The target is the ribonuclease P protein component from Planctomycetales.

Target sequence: MSQYGFPKSVRLLKPAEFSYVFEQRCSKVDSLIVVYAAYGTSSRPRLGMAVSRKFGNAVIRNRWKRSLREAFRRVQNELPRNLDLVVLPRRGASPDTIRLQSSLKKLAACNASKLSQKQPPLENPS

Starting binder: QEEEEEVIAAIHFLIYVIELLDEGEEGLDKEELEFAVKKLSKYVHRFSEEEREDYLRLVRKALQ

A model of the two together, with the target as the first chain:
Amino acid sequence: MSQYGFPKSVRLLKPAEFSYVFEQRCSKVDSLIVVYAAYGTSSRPRLGMAVSRKFGNAVIRNRWKRSLREAFRRVQNELPRNLDLVVLPRRGASPDTIRLQSSLKKLAACNASKLSQKQPPLENPS
Amino acid sequence: QEEEEEVIAAIHFLIYVIELLDEGEEGLDKEELEFAVKKLSKYVHRFSEEEREDYLRLVRKALQ
């Protein structure tokens, strides 16, 4: 029942932050999710989520949000550090936390590679 | 092709902002609402009827 294992410091909260990520047009997709990415201002990865109400009822949407949050928590130390990630579920996919962990790692890495080709990385510790 | 990606990204941003409104969070102040309305305004002609209704909901909220 606790939300404190996922502090607000790793969440995208402001519309400007989401807009910036979407505007980089750096995204990757698999059968489960779409992941947009941009360089962030934090040394840790941050997560934003968007689950349309047309995707399903409140139970389905909350299950997706919980599963994405848990998958992020479990793999965050394996994700590219200075990325802001915005994740949307794909239609027809089911929110399997273990599969989502694999998708997040893979798609975030693919996005990081794509970003480095389009923009030089911000100054970061290696 | 790039224009389609822009519209899709705008729709995904709209989904995010509407989700915030539906959750009843007080994270969207008037300036943030106006920002979202402005960012989305140039894509509205490409929105579906339902997406356009969601956009109008944002506009009404920003105007209070």

Every structure and binding effect described here is computed rather than measured.

What do the binder mutations E19L and L20F do? In its first helix, E19 touches target A50, hydrogen-bonds to the V51 backbone and forms a salt bridge with K65, while L20 grazes target L13.

Prediction: The pair underperforms in silico, and the binder cannot be placed reliably. Leucine can make neither polar bond, a plausible cost, though F20 may contribute.

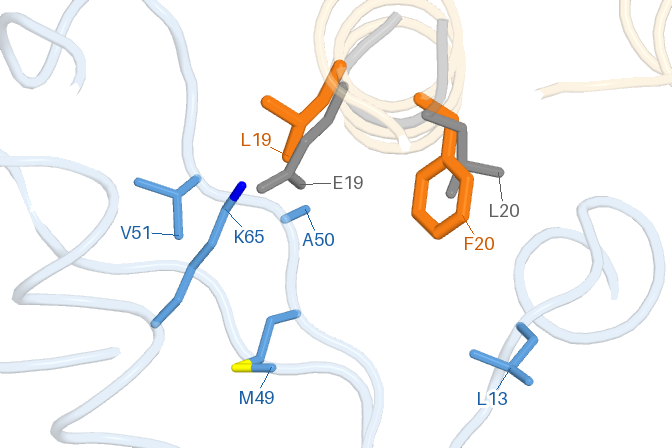
E19L and L20F near target L13, A50, V51 and K65, with old side chains gray, new ones orange and target residues blue. Throughout, dashed lines are the polar contacts of just the one model drawn; only those that persist from model to model count as bonds in the text.

How about H12Y with K39R? Binder H12 sits against target F22, Y36 and L88, hydrogen-bonding to Y36. K39, in the second helix, pairs with target E23.

Prediction: Both are tolerated, with no clear gain, so the parent stays. Y12 keeps target F22 and L88 and trades Y36 for A50, while R39 keeps the salt bridge and hydrogen-bonds to target S19. Preserving a ring and a positive charge probably explains the tie.

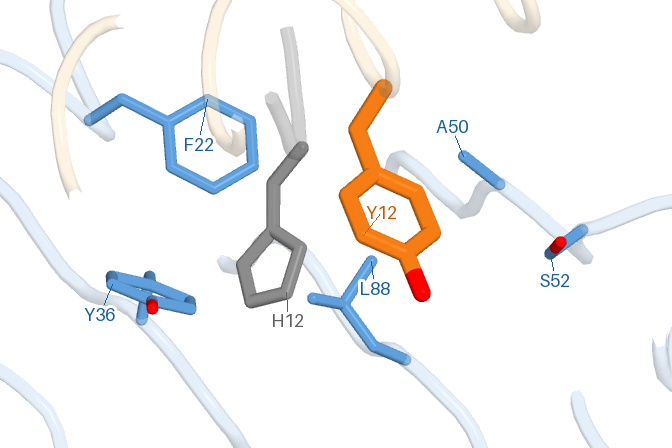
H12Y among target F22, Y36, A50 and L88.

What if E19D accompanies K39A? Both shorten side chains that form salt bridges, to target K65 and E23 respectively.

Prediction: This combination is damaging. D19 keeps both polar bonds but leaves target A50, and A39 makes no lasting contact. The missing bridge to target E23 may be the larger cost.

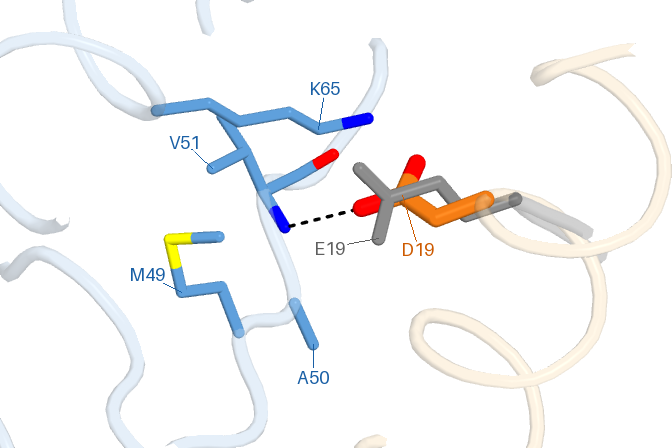
E19D beside target A50, V51 and K65.

How do D22P and K39F fare? Binder D22, in the first helix, pairs with target R53, and K39 with target E23.

Prediction: The variant underperforms in silico. P22 loses steady contact, F39 rests against target S19 and E23 without a charge, and binder E23 loses target K65. Three lost salt bridges and a proline in a helix are likely liabilities.

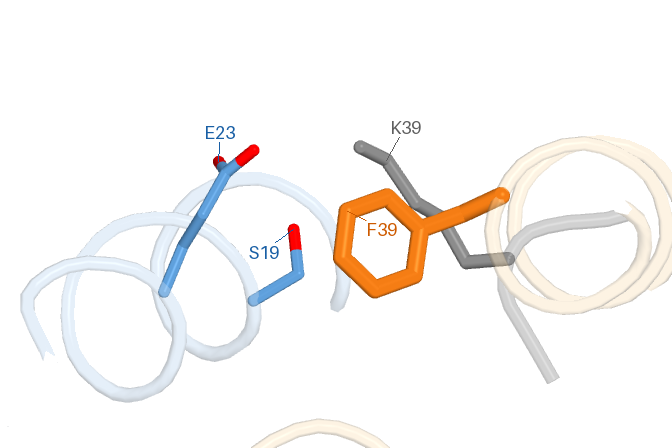
K39F beside target S19 and E23.

What follows from E19K and D22I? The original acids face target K65 and R53.

Prediction: The mutations are damaging, leaving no dependable model of the complex. One reverses a charge and the other removes one, which probably suits this basic patch poorly.

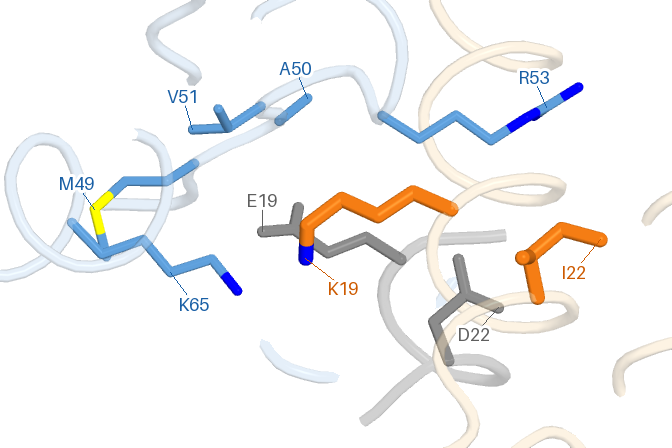
E19K and D22I near target V51, R53 and K65.

What about E2Y and H12Q? Binder E2, near the start of the first helix, brushes target R25, while H12 meets target F22, Y36 and L88.

Prediction: This design underperforms in silico, and its placement is uncertain. Glutamine lacks a flat ring to lay against those hydrophobic residues, a possible cause that cannot be separated from E2Y.

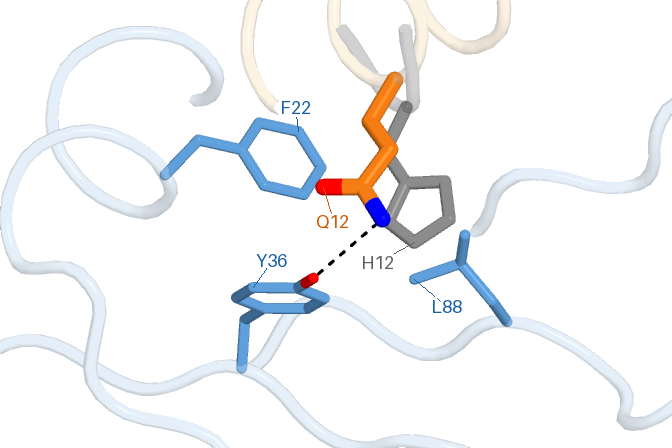
H12Q near target F22, Y36 and L88.

How does the binder respond to E6M and I15R? In the first helix, E6 forms a salt bridge with target R25, and I15 lies against target A50 and S52.

Prediction: The changes are damaging. M6 still touches target R25 but cannot pair with its charge, and R15 keeps S52 but loses A50. Adding positive charge near a basic surface may compound those losses.

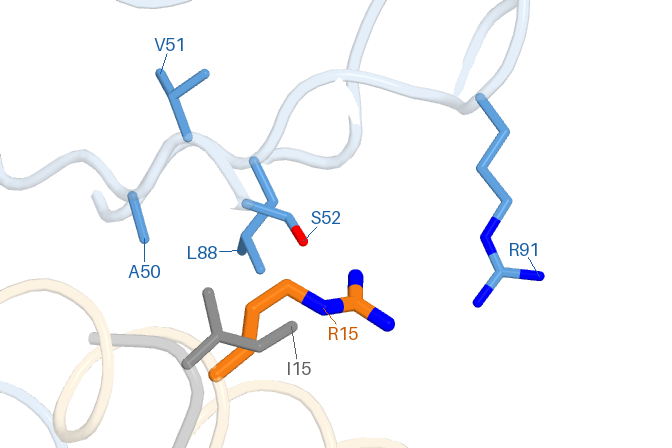
I15R near target A50, S52 and R91.

And I15P with D54S? Binder I15 covers target A50 and S52, while D54, in the third helix, pairs with target R53.

Prediction: The variant underperforms by a wide margin in silico, with no trustworthy binding arrangement. Proline may distort the middle of the main contact helix, and serine gives up a complementary charge.

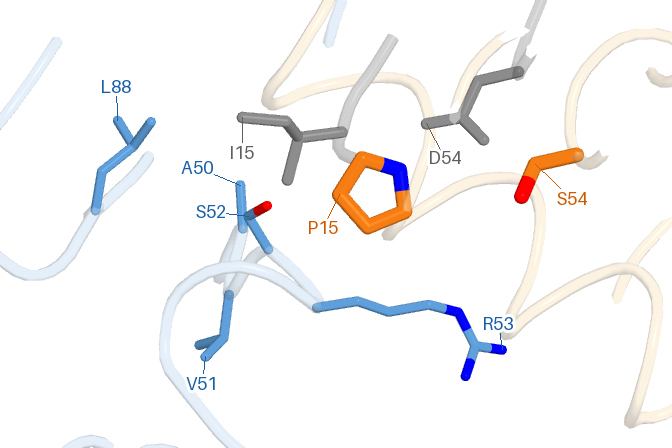
I15P and D54S near target A50, S52 and R53.

What happens with H12F and E32D? Binder H12 donates or accepts a hydrogen bond at target Y36, and E32, in the second helix, touches target P15.

Prediction: The pair is tolerated but does not displace the parent. F12 retains target F22 and L88, suggesting that the ring matters more than the hydrogen bond. D32 keeps P15 and adds a salt bridge to target K14, while binder D22 loses its bridge to R53.

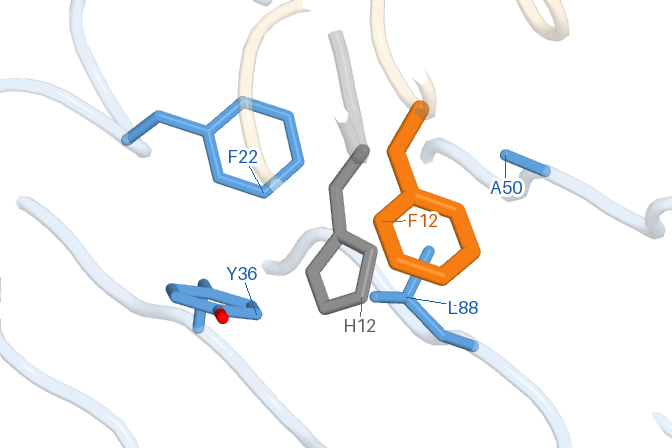
H12F among target F22, Y36 and L88.

What do H12N and Y16Q bring? One helical turn beyond H12 and its contacts with target F22, Y36 and L88, binder Y16 touches target P15 and F18 and hydrogen-bonds to the L13 backbone.

Prediction: Together they are damaging, and no convincing complex emerges. Replacing two rings with amides probably leaves too little hydrophobic surface.

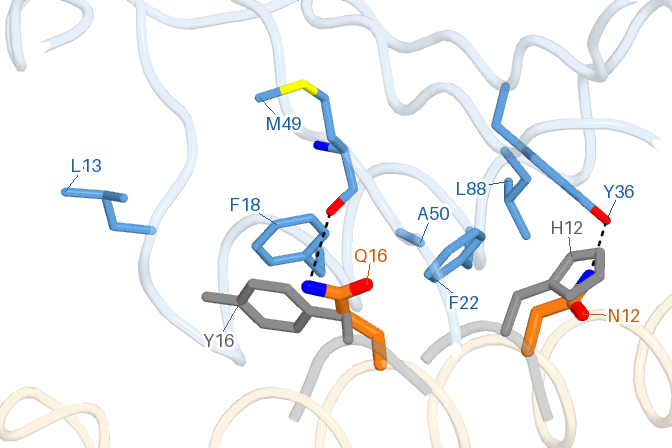
Y16Q and H12N near target L13, F18, F22 and Y36.

Where do E19A and E32L lead? Binder E19 bonds to target K65 and the V51 backbone, and E32 rests on target P15.

Prediction: The design underperforms in silico. A19 touches target A50, V51 and S52, and L32 reaches P15 and F18, but binder F13 and L28 lose P15. The new contacts apparently cannot offset these losses and the missing polar bonds.

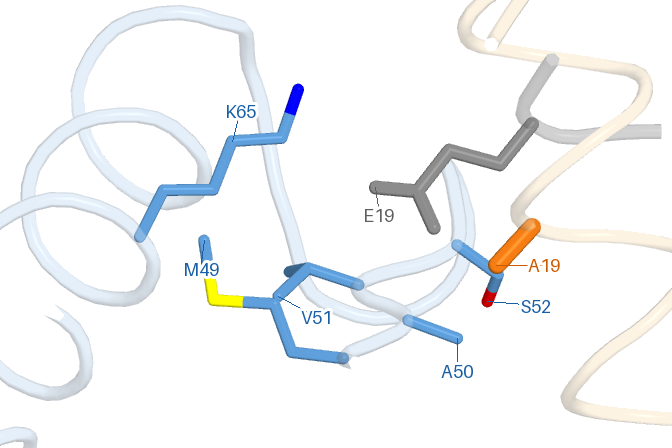
E19A beside target A50, V51, S52 and K65.

What about H12Y alongside Y16W? Binder H12 faces target F22, Y36 and L88, while Y16 meets target P15, F18 and the L13 backbone.

Prediction: This variant far outperforms the parent in silico and replaces it. Y12 contacts target F22, A50 and L88, and W16 spreads across L13, K14, P15 and F18. Binder E25 and E50 gain bridges to target R11 and R53, although E19 loses its backbone hydrogen bond. Because H12Y appeared in an earlier tie, tryptophan's broader ring is the likelier contributor, but it is not tested alone.

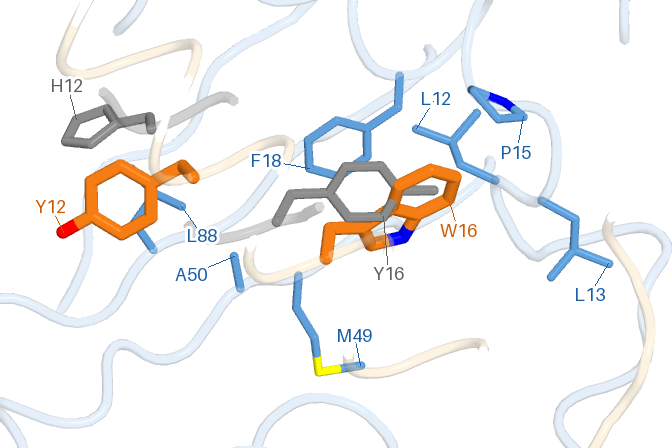
Y16W and H12Y among target L13, P15, F18, A50 and L88.

How do L20F and F35V affect this parent? Binder L20 skims target L13, and F35, in the second helix, covers target P15 and A16.

Prediction: They are damaging, and the binder shifts position. F20 reaches target F6, R11 and L13, but V35 scarcely reaches P15, and binder W16 loses L13. Extra bulk at one site and less at the other may unseat the helices.

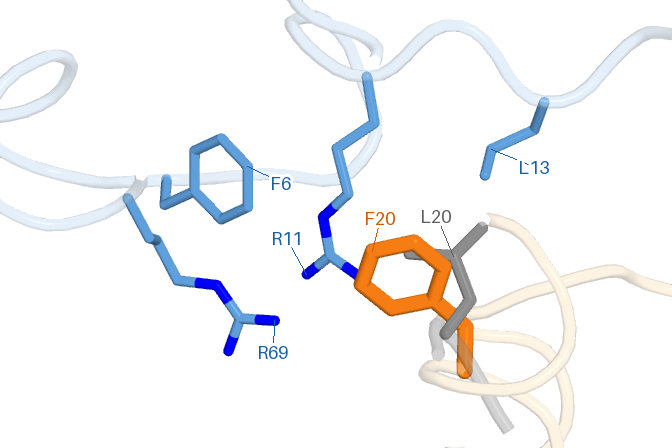
L20F near target F6, R11 and L13, with the old binder overlaid on the new pose.

What if both E19D and E32D are made? In this parent, binder E19 pairs with target K65, and E32 touches target P15.

Prediction: The pair is advantageous and is carried forward. D19 bridges to target R61 as well as K65, D32 adds K14, and the backbone of binder G27 hydrogen-bonds to K14 too. The shorter acids seem well placed here. Neither helped overall with earlier partners, so context appears to matter.

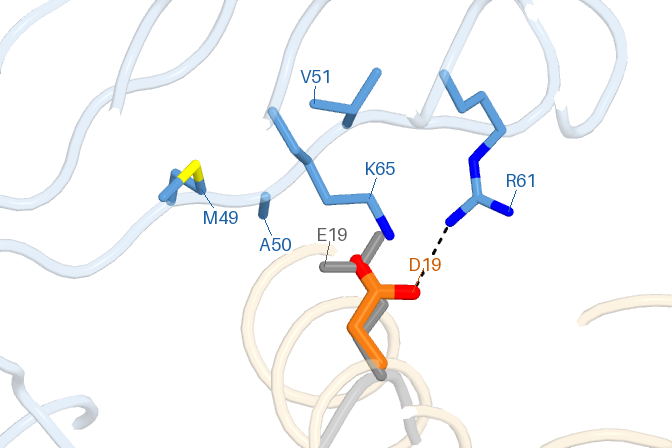
E19D beside target R61 and K65.

What comes of F13Y and D29F? Binder F13, in the first helix, lies against target P15 and F18, while the loop residue D29 just reaches target K14.

Prediction: The design underperforms heavily in silico. Y13 keeps those contacts, adds target S19 and hydrogen-bonds to the P15 backbone, while F29 remains marginal. The contacts do not explain the drop.

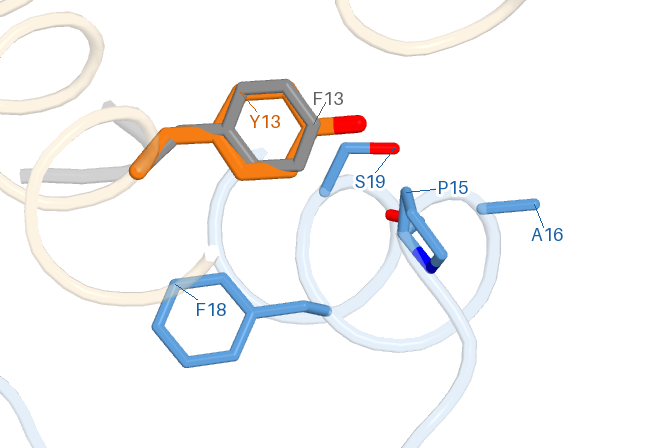
F13Y beside target P15, F18 and S19.

How about W16N with D32E? Binder W16 spans target L13, K14, P15 and F18, and D32 engages K14 and P15.

Prediction: The combination is strongly damaging. N16 keeps only F18 of the four, adding a hydrogen bond to the target's M49 backbone. E32 preserves both of its contacts, which points to the lost tryptophan surface as the likely cause.

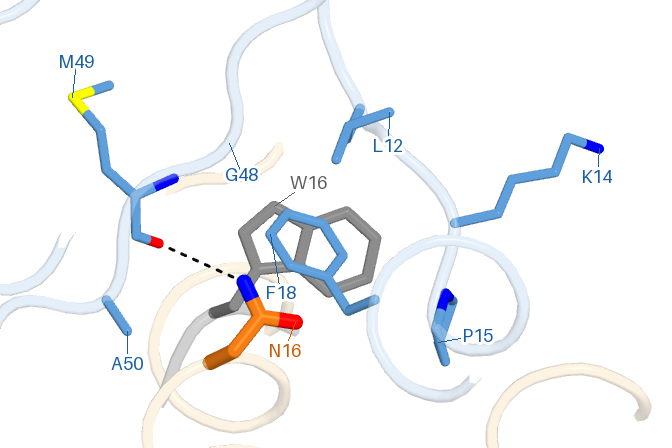
W16N near target K14, P15, F18 and M49.

What do A9H and G27L do? Binder A9, in the first helix, touches target F22, and the backbone of loop residue G27 hydrogen-bonds to target K14.

Prediction: The variant outperforms the parent in silico and is kept. H9 contacts target F22 and Y36, restoring the kind of hydrogen bond H12 once made to Y36. L27 only brushes target K8 and L13. Binder D29 gains a bridge to K14, while those to target R61 and R11 from D19 and E25 disappear. Histidine plausibly helps, though its effect is not isolated.

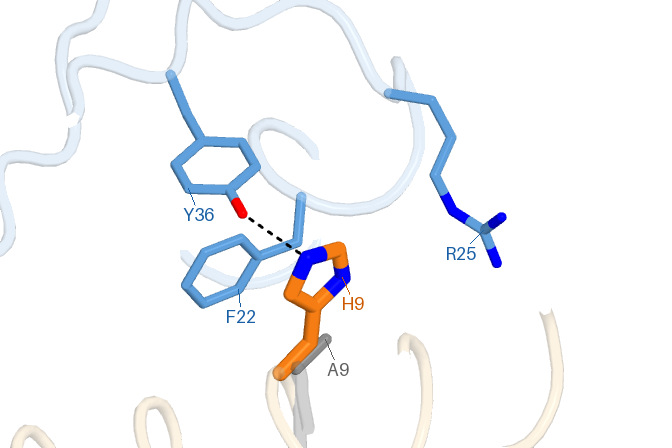
A9H beside target F22 and Y36.

This design is the best overall, with a confidently modelled interface. It carries A9H, H12Y, Y16W, E19D, G27L and E32D and far outperforms the starting binder in silico.

Final binder: QEEEEEVIHAIYFLIWVIDLLDEGEELLDKEDLEFAVKKLSKYVHRFSEEEREDYLRLVRKALQ

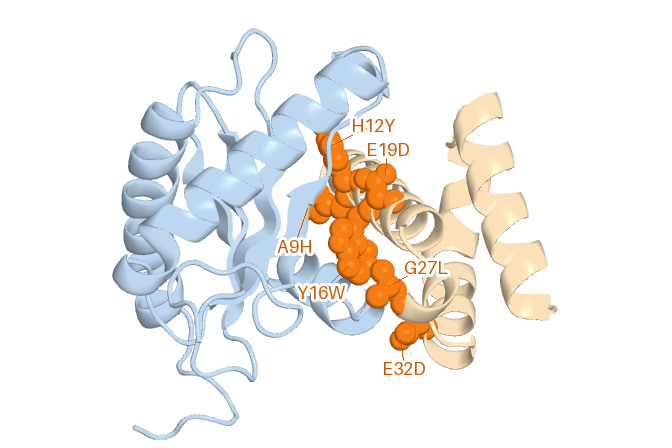
The final complex, with the target pale blue, the binder pale orange and mutated side chains as orange spheres.

The predictions favor a row of rings along the binder's first helix: histidine at 9 for target F22 and Y36, an aromatic at 12 for F22 and L88, phenylalanine at 13 for P15 and F18, and tryptophan at 16 for the stretch from L13 to F18. Binder I15 covers target A50 and S52, and F35 covers P15 and A16.

Around this core, they favor complementary charges: acids at binder 6, 19, 32 and 54 for target R25, K65, K14 and R53, and a base at 39 for target E23. Designs fare worse with amides at 12 or 16, no acid at 19, no base at 39, phenylalanine at 20 or prolines in the first helix. Since every mutation is tested with a partner, these preferences remain inferences.